# Designing a nanobody against a YafQ family toxin

The target is a type II toxin-antitoxin system YafQ family toxin from Desulfovibrionaceae.

Target sequence: MRFQFTRRFEQSFKKAHKRGKDIGKLEHIMDCIIQGQPLPPRCRDHLLEGNFKGVRECHVEPDWLLLYFQDADRIVFVDTGTHADLFR

Starting nanobody, numbered sequentially along the chain: QVKLEESGGGLVQAGGSLRLSCAASERLSDDIYMAWFRQAPGAEREFVAVIKWGGFISYYADSVKGRFTISRDNAKVTVYLQMNNLKREDTAVYFCAVIVGSVTSTRSSEYDYWGQGTQVTVSS

Co-folded model of the target and the binder:
Amino acid sequence: MRFQFTRRFEQSFKKAHKRGKDIGKLEHIMDCIIQGQPLPPRCRDHLLEGNFKGVRECHVEPDWLLLYFQDADRIVFVDTGTHADLFR
Amino acid sequence: QVKLEESGGGLVQAGGSLRLSCAASERLSDDIYMAWFRQAPGAEREFVAVIKWGGFISYYADSVKGRFTISRDNAKVTVYLQMNNLKREDTAVYFCAVIVGSVTSTRSSEYDYWGQGTQVTVSS
């Protein structure tokens, strides 16, 4: 599966790392998405509505989200962060 | 046409370290991804790691996480793979590769340009 990272995702990834977040948890979920494997139910993976139509959200932790887009051709990692970071 | 050249392979004892280099013939666009793959005898090419040329984010195969680090030199056209705590199963020919465009992949069949490869042999 082809994939890419937005500049927003790169900035937010760096922010999570500086905050001391366990990047291994995020990378594991990204692995599942890239390889087409089912996400753990606790991640509550789902489509967003409204202004984020077509974007999926899943939980790395209860208040640590991963936003991504996926179609037949590719995956786009859009952003990551807390609810406040992403939806303020 | 981009030419890629790997170097730094060799024989190393298990638990040891090696640093591989991949030199591109010219500076690549900041949006290009450069990947490392490896191929053991009788196996398919396996994804190892990827870095975005102009970014700081990298992505690793599970089998090498915590042991391998991919990096780049911004002043040069070189990508590095630092391999630590090497195991016998890391024995392979290591290749660097790129896809034309601003995307990457874990599938070797998606890649347009490849280096010639450098042999890494891990002895027990």
């Amino acid at each position: 599966m082809r994939f890419q990272f937005t500049r927003r995702f790169e900035q937010s990834f760096k922010k999570a790392h500086k905050r001391g977040k366990d990047i291994g948890k995020l990378e594991h979920i990204m692995d599942c998405i890239i390889q087409g494997q089912p996400l753990p139910p606790r991640c509550r993976d789902h489509l967003l509505e409204g202004n984020f139509k077509g974007v999926r959200e899943c939980h790395v932790e209860p208040d640590w989200l991963l936003l991504y887009f996926q179609d037949a051709d590719r995956i786009v990692f859009v952003d990551t962060g807390t609810h406040a970071d992403l939806f303020r | 046409q981009v030419k890629l050249e790997e170097s730094g392979g060799g024989l190393v004892q298990a638990g040891g370290s090696l640093r591989l280099s991949c030199a591109a013939s010219e500076r690549l666009s900041d949006d290009i991804y450069m990947a490392w793959f490896r191929q053991a005898p009788g196996a398919e090419r396996e994804f190892v790691a990827v870095i975005k040329w102009g970014g700081f984010i990298s992505y690793y195969a599970d089998s090498v996480k915590g042991r391998f680090t991919i990096s780049r030199d911004n002043a040069k056209v070189t990508v590095y793979l630092q391999m630590n705590n090497l195991k016998r199963e890391d024995t392979a020919v290591y290749f660097c590769a790129v896809i034309v465009g601003s995307v990457t992949s874990t599938r070797s069949s998606e890649y347009d340009y490849w280096g010639q490869g450098t042999q890494v042999t891990v002895s027990s």

All structures and binding outcomes here are in silico predictions, not measurements.

## Y33P and F56Q

Problem: The starting binder is the incumbent, or design to beat. Its Y33 (CDR1) lies against target Q4 and F5, hydrogen-bonding to F5's backbone, while F56 (CDR2) meets target E10 and K14. How does Y33P with F56Q fare?

Solution: The modelled interface deteriorates sharply, with no reliable placement. Losing two aromatic rings probably removes important contact surface.

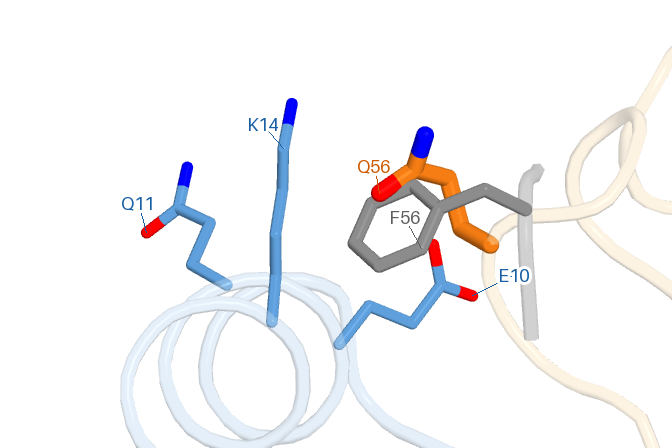
F56Q near target E10, Q11 and K14, overlaid on the earlier pose, with the old side chain gray, the new orange and the target blue. Each close-up shows one of several predicted models, with close polar atoms joined by dashes; the discussion ignores those that don't recur across predictions.

## Y33K and T106R

Problem: Binder Y33 contacts target Q4 and F5, and T106 (CDR3) touches target F3. What do Y33K and T106R do?

Solution: The variant is far inferior by the score and docks uncertainly. Long, charged side chains may suit these aromatic neighbors poorly.

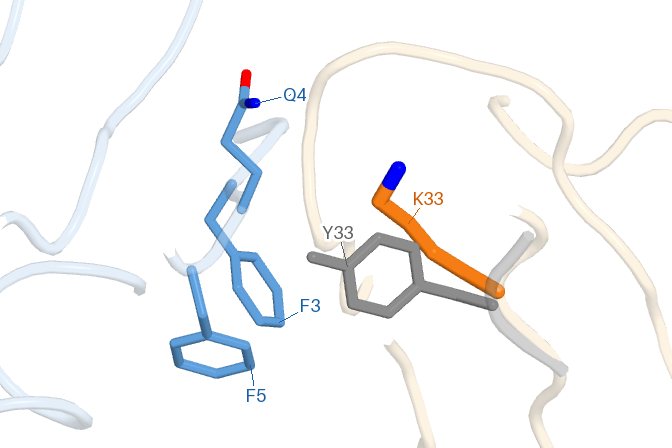
Y33K overlaid on the earlier pose, with target F3, Q4 and F5.

## S102T, T104I and S105P

Problem: In CDR3, S102 grazes target Q4, T104 lies against target F3 with a backbone-to-backbone hydrogen bond, and S105 brushes target M1 to F3. What follows S102T, T104I and S105P?

Solution: The modelled interface deteriorates greatly, leaving no dependable pose. Proline might distort the backbone pairing, though no substitution is isolated.

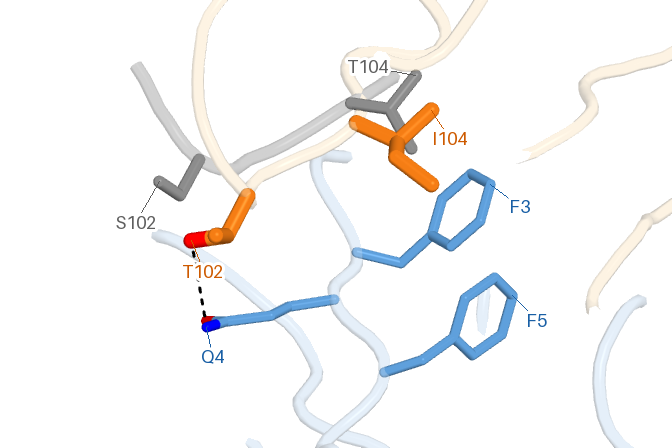
T104I and S102T beside target F3, Q4 and F5.

## S102T, S105N and T106I

Problem: Binder S102 and S105 skim the target's first residues, and T106 meets F3. How do S102T, S105N and T106I compare?

Solution: By the score, the variant is inferior. Yet N105 hydrogen-bonds to target M1's backbone, and I106 reaches target F3, I34 and Q35. These added contacts do not explain the decline.

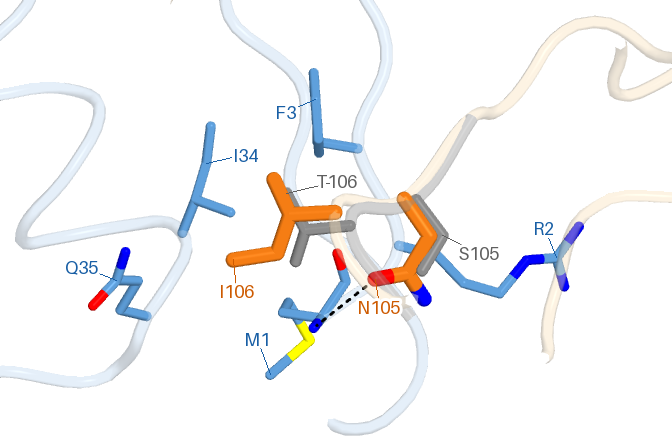
T106I and S105N with target M1, R2, F3, I34 and Q35.

## Y33L and S102R

Problem: Binder Y33 hydrogen-bonds to target F5, and S102 only grazes target Q4. What comes of Y33L with S102R?

Solution: The result is far inferior by the score, with an uncertain pose. Leucine cannot make a side-chain hydrogen bond, and arginine may crowd the loop.

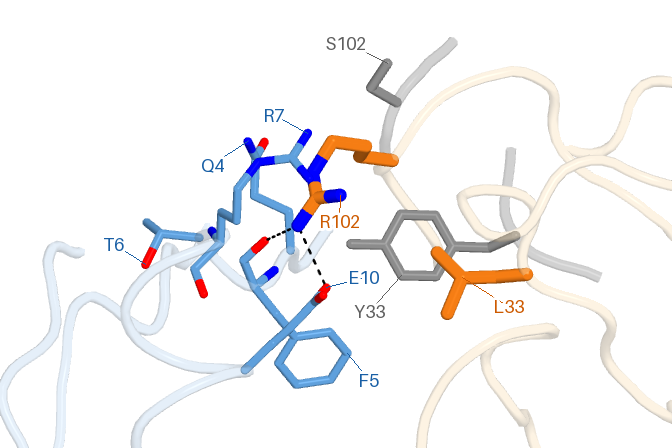
S102R and Y33L near target Q4 to R7 and E10.

## Y33F, F56H and I57K

Problem: Binder Y33 meets target Q4 and F5, F56 meets E10 and K14, and I57 (CDR2) nestles among F5, F9, E10 and F13. What about Y33F, F56H and I57K?

Solution: A steep deterioration leaves the modelled interface unresolved. Lysine among three phenylalanines is a plausible cause, as is losing tyrosine's hydroxyl.

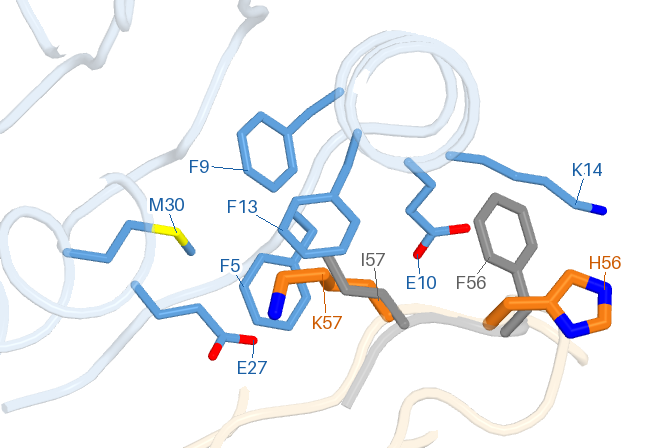
I57K and F56H amid target F5, F9, E10, F13, K14, E27 and M30.

## T106L and S108A

Problem: In CDR3, T106 touches target F3, while S108 has no lasting target contact. What do T106L and S108A bring?

Solution: The modelled interface improves, and this variant becomes the incumbent. L106 spans target F3 and I34, while A108 stays clear. Better hydrophobic packing probably helps, although the substitutions come together. Binder K65 loses its salt bridge to target D31.

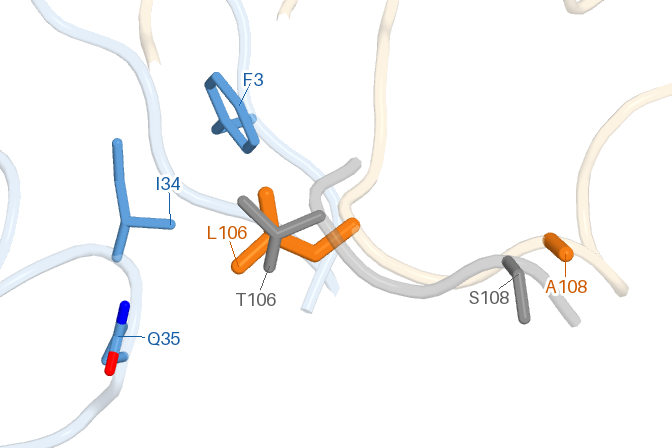
T106L and S108A, with target F3, I34 and Q35.

## V103L and L106T

Problem: Binder V103 (CDR3) rests against target R2 and F3, and L106 against F3 and I34. Where do V103L and L106T rank?

Solution: This variant is inferior by the score. L103 contacts target R2 and Q4, and T106 no longer reaches target I34. Reduced hydrophobic coverage may be responsible.

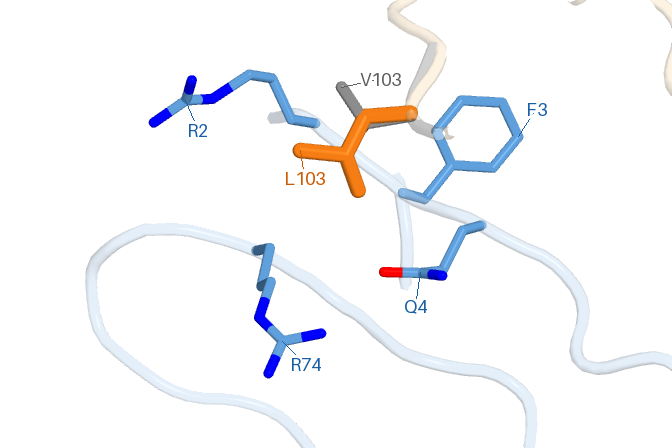
V103L beside target R2, F3, Q4 and R74.

## S29D

Problem: Binder S29 (CDR1) makes no persistent target contact. What is the effect of S29D?

Solution: The score is essentially unchanged, so the incumbent stays. D29 also sits away from the target, presumably leaving its charge without a partner.

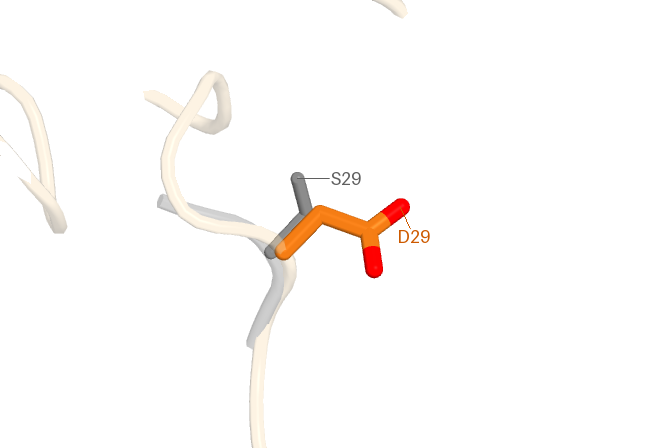
S29D, with no target residue close enough to draw.

## G55K

Problem: Binder G55 (CDR2) lightly touches target E10. How does G55K perform?

Solution: The modelled interface deteriorates. K55 forms no stable target contact, despite the nearby acid. The loop may need glycine's backbone flexibility.

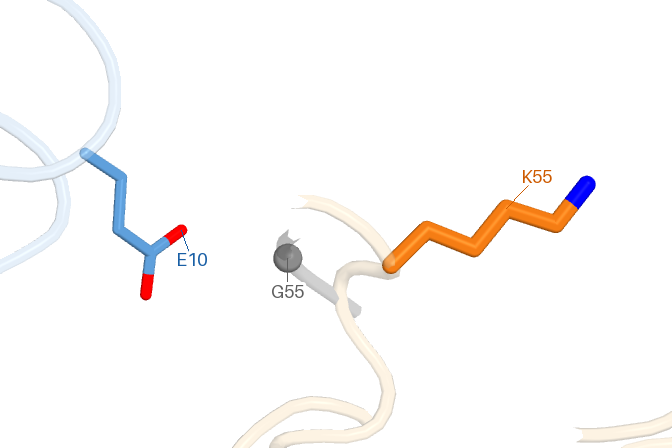
G55K near target E10.

## Y33R and F56L

Problem: In the incumbent, Y33 engages target Q4 and F5, and F56 leans on target K14. What happens with Y33R and F56L?

Solution: The variant is greatly inferior by the score and cannot be placed reliably. Again, losing one or both rings may be the cause.

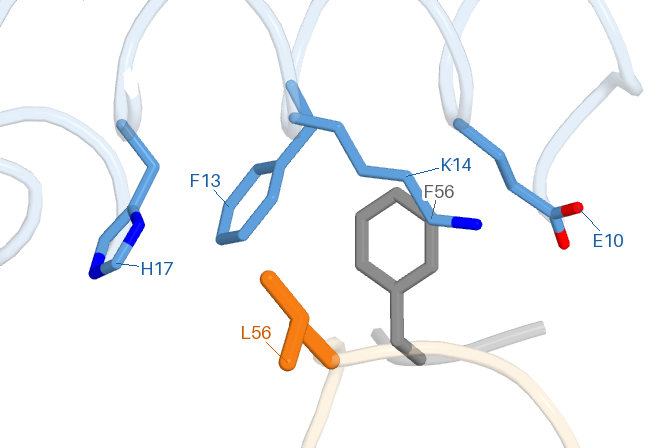
F56L with target E10, F13, K14 and H17.

## K52P

Problem: Binder K52 (CDR2) forms a salt bridge with target E10 and a hydrogen bond to target F5's backbone. What does K52P do?

Solution: The modelled interface holds about level, and the incumbent remains. P52 merely brushes target E10, suggesting that lysine's polar contacts bring little net benefit.

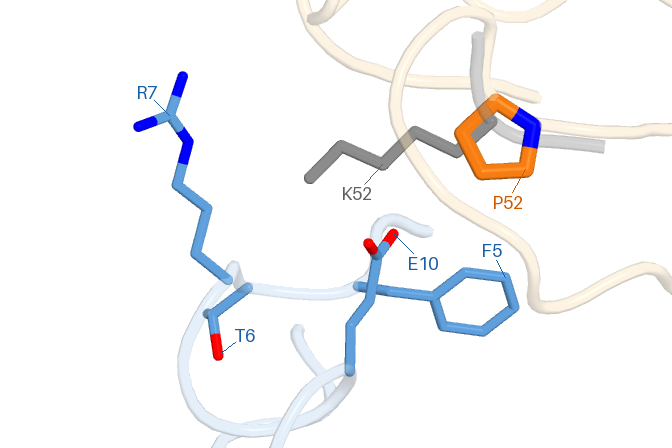
K52P beside target F5, T6, R7 and E10.

## F56H, T104V and S105P

Problem: Binder F56 touches target K14, T104 pairs with F3's backbone, and S105 contacts R2. How do F56H, T104V and S105P fare?

Solution: The modelled interface deteriorates severely, and docking is uncertain. Both variants containing S105P behave this way, which casts suspicion on proline without isolating it.

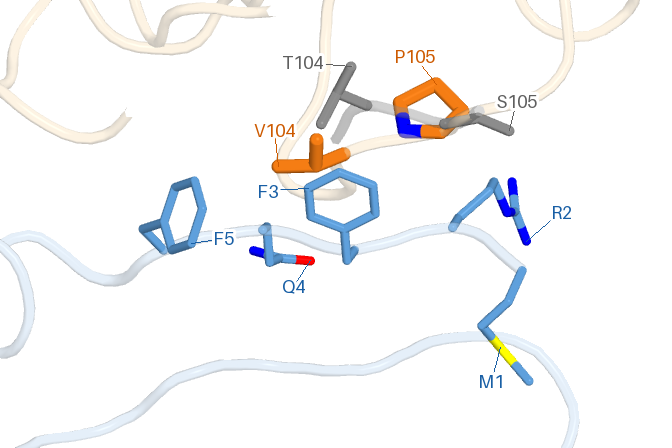
T104V and S105P overlaid on the earlier pose, with target M1 to F5.

## S102Q and T104G

Problem: Binder S102 skims target Q4, and T104 both lies against and hydrogen-bonds to target F3. What results from S102Q with T104G?

Solution: The score hardly moves, and neither substitution is kept. G104 preserves the backbone bond, and Q102 adds a backbone hydrogen bond with target Q4. Position 104 may matter mainly through its backbone, though gains could offset losses.

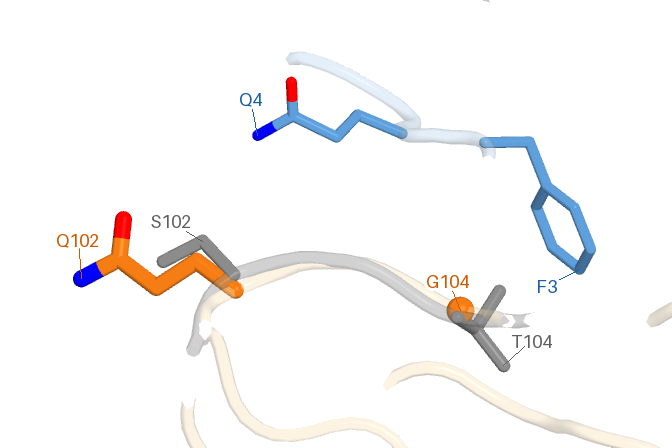
T104G and S102Q with target F3 and Q4.

## V103T

Problem: Binder V103 lies against target R2 and F3. How does V103T compare?

Solution: It is superior by the score and becomes the incumbent. T103 keeps the R2 contact but leaves F3. A hydroxyl on a similarly sized side chain probably suits the charged arginine better.

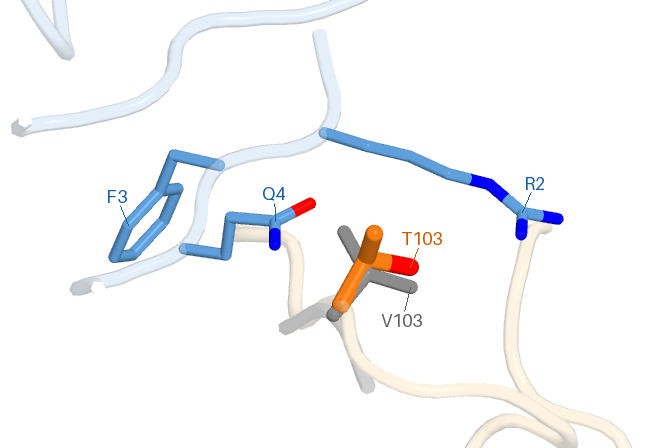
V103T beside target R2, F3 and Q4.

## I32D and S58A

Problem: Neither binder I32 (CDR1) nor S58 (CDR2) consistently touches the target. What follows I32D and S58A?

Solution: The modelled interface improves, and both carry forward. Neither new residue engages the target, so the effect is probably indirect. Binder F56 gains a backbone hydrogen bond with target E10, while K52 loses its salt bridge and Y33 its packing against target Q4 and F5.

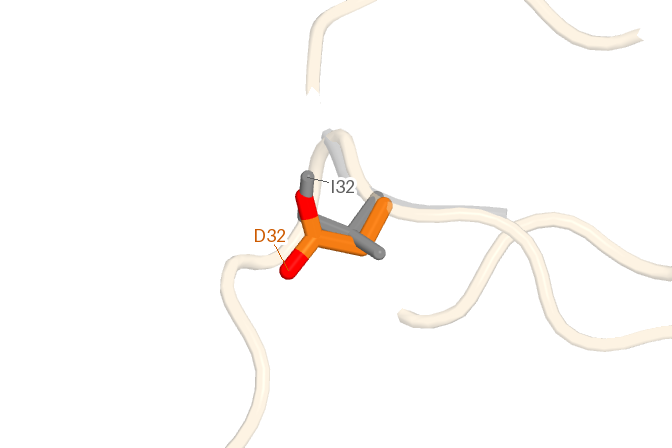
I32D, with no target residue near enough to show.

## M34I, K52P and V100T

Problem: Binder M34 (CDR1) and V100 (CDR3) lack regular target contacts, while K52 hydrogen-bonds to target F5's backbone. What do M34I, K52P and V100T yield?

Solution: By the score, this variant is superior and replaces the incumbent. P52 rests against target F5, T100 grazes target R2, and binder I34 stays clear of the target. Binder T103 also reaches target Q4. K52P alone made little difference earlier, so the gain may depend on its companions or the intervening substitutions.

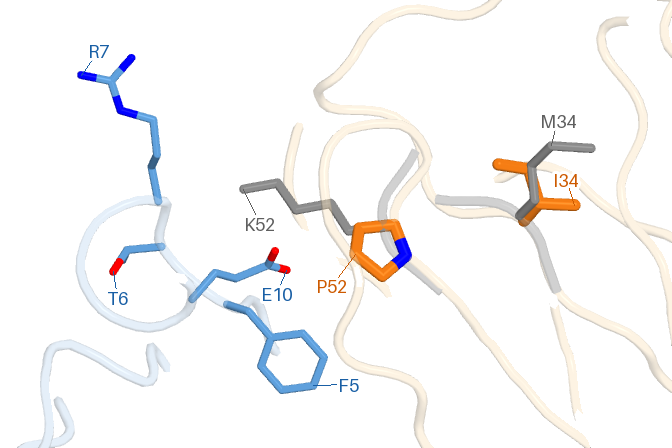
K52P and M34I, with target F5, T6, R7 and E10.

## The resulting design

The best design overall is this last incumbent: QVKLEESGGGLVQAGGSLRLSCAASERLSDDDYIAWFRQAPGAEREFVAVIPWGGFIAYYADSVKGRFTISRDNAKVTVYLQMNNLKREDTAVYFCAVITGSTTSLRASEYDYWGQGTQVTVSS

It carries I32D, M34I, K52P, S58A, V100T, V103T, T106L and S108A. Its interface is confidently modelled and far superior to the start by the score.

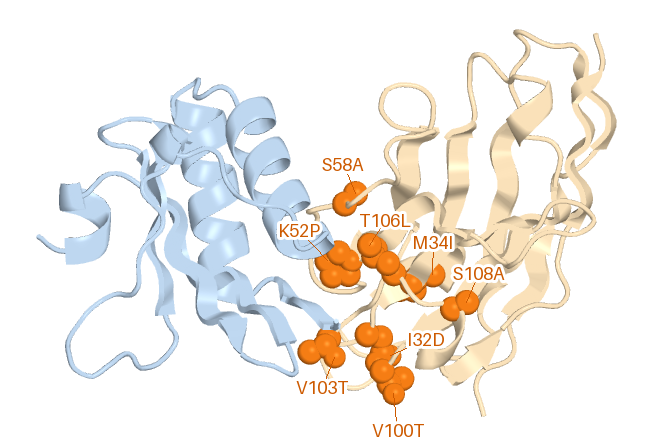
The final complex, with the target pale blue, the binder pale orange and the substituted side chains as orange spheres.

## What this target wants from a binder

Along the target's first strand, the predictions favor backbone pairing between binder position 104 and target F3, and a small polar threonine at 103, which ends up hydrogen-bonded to target R2. Binder E110 supplies a salt bridge to that arginine. Tyrosine at 33 hydrogen-bonds to target F5's backbone, and every variant replacing it falls far behind, though always with other substitutions present.

On the hydrophobic surface, the predictions favor leucine at 106 across target F3 and I34, isoleucine at 57 among target F5, F9 and F13, and phenylalanine at 56 against target E10, F13 and K14. Binder Y59 hydrogen-bonds to target D31 and Q35, and K65 pairs with D31. Position 52 needs no charge and accepts proline.

The predictions disfavor lysine in place of G55 and, on evidence from combined substitutions only, proline at 105, lysine at 57 and replacement of Y33 or F56. Extra contacts alone do not guarantee stronger predicted binding.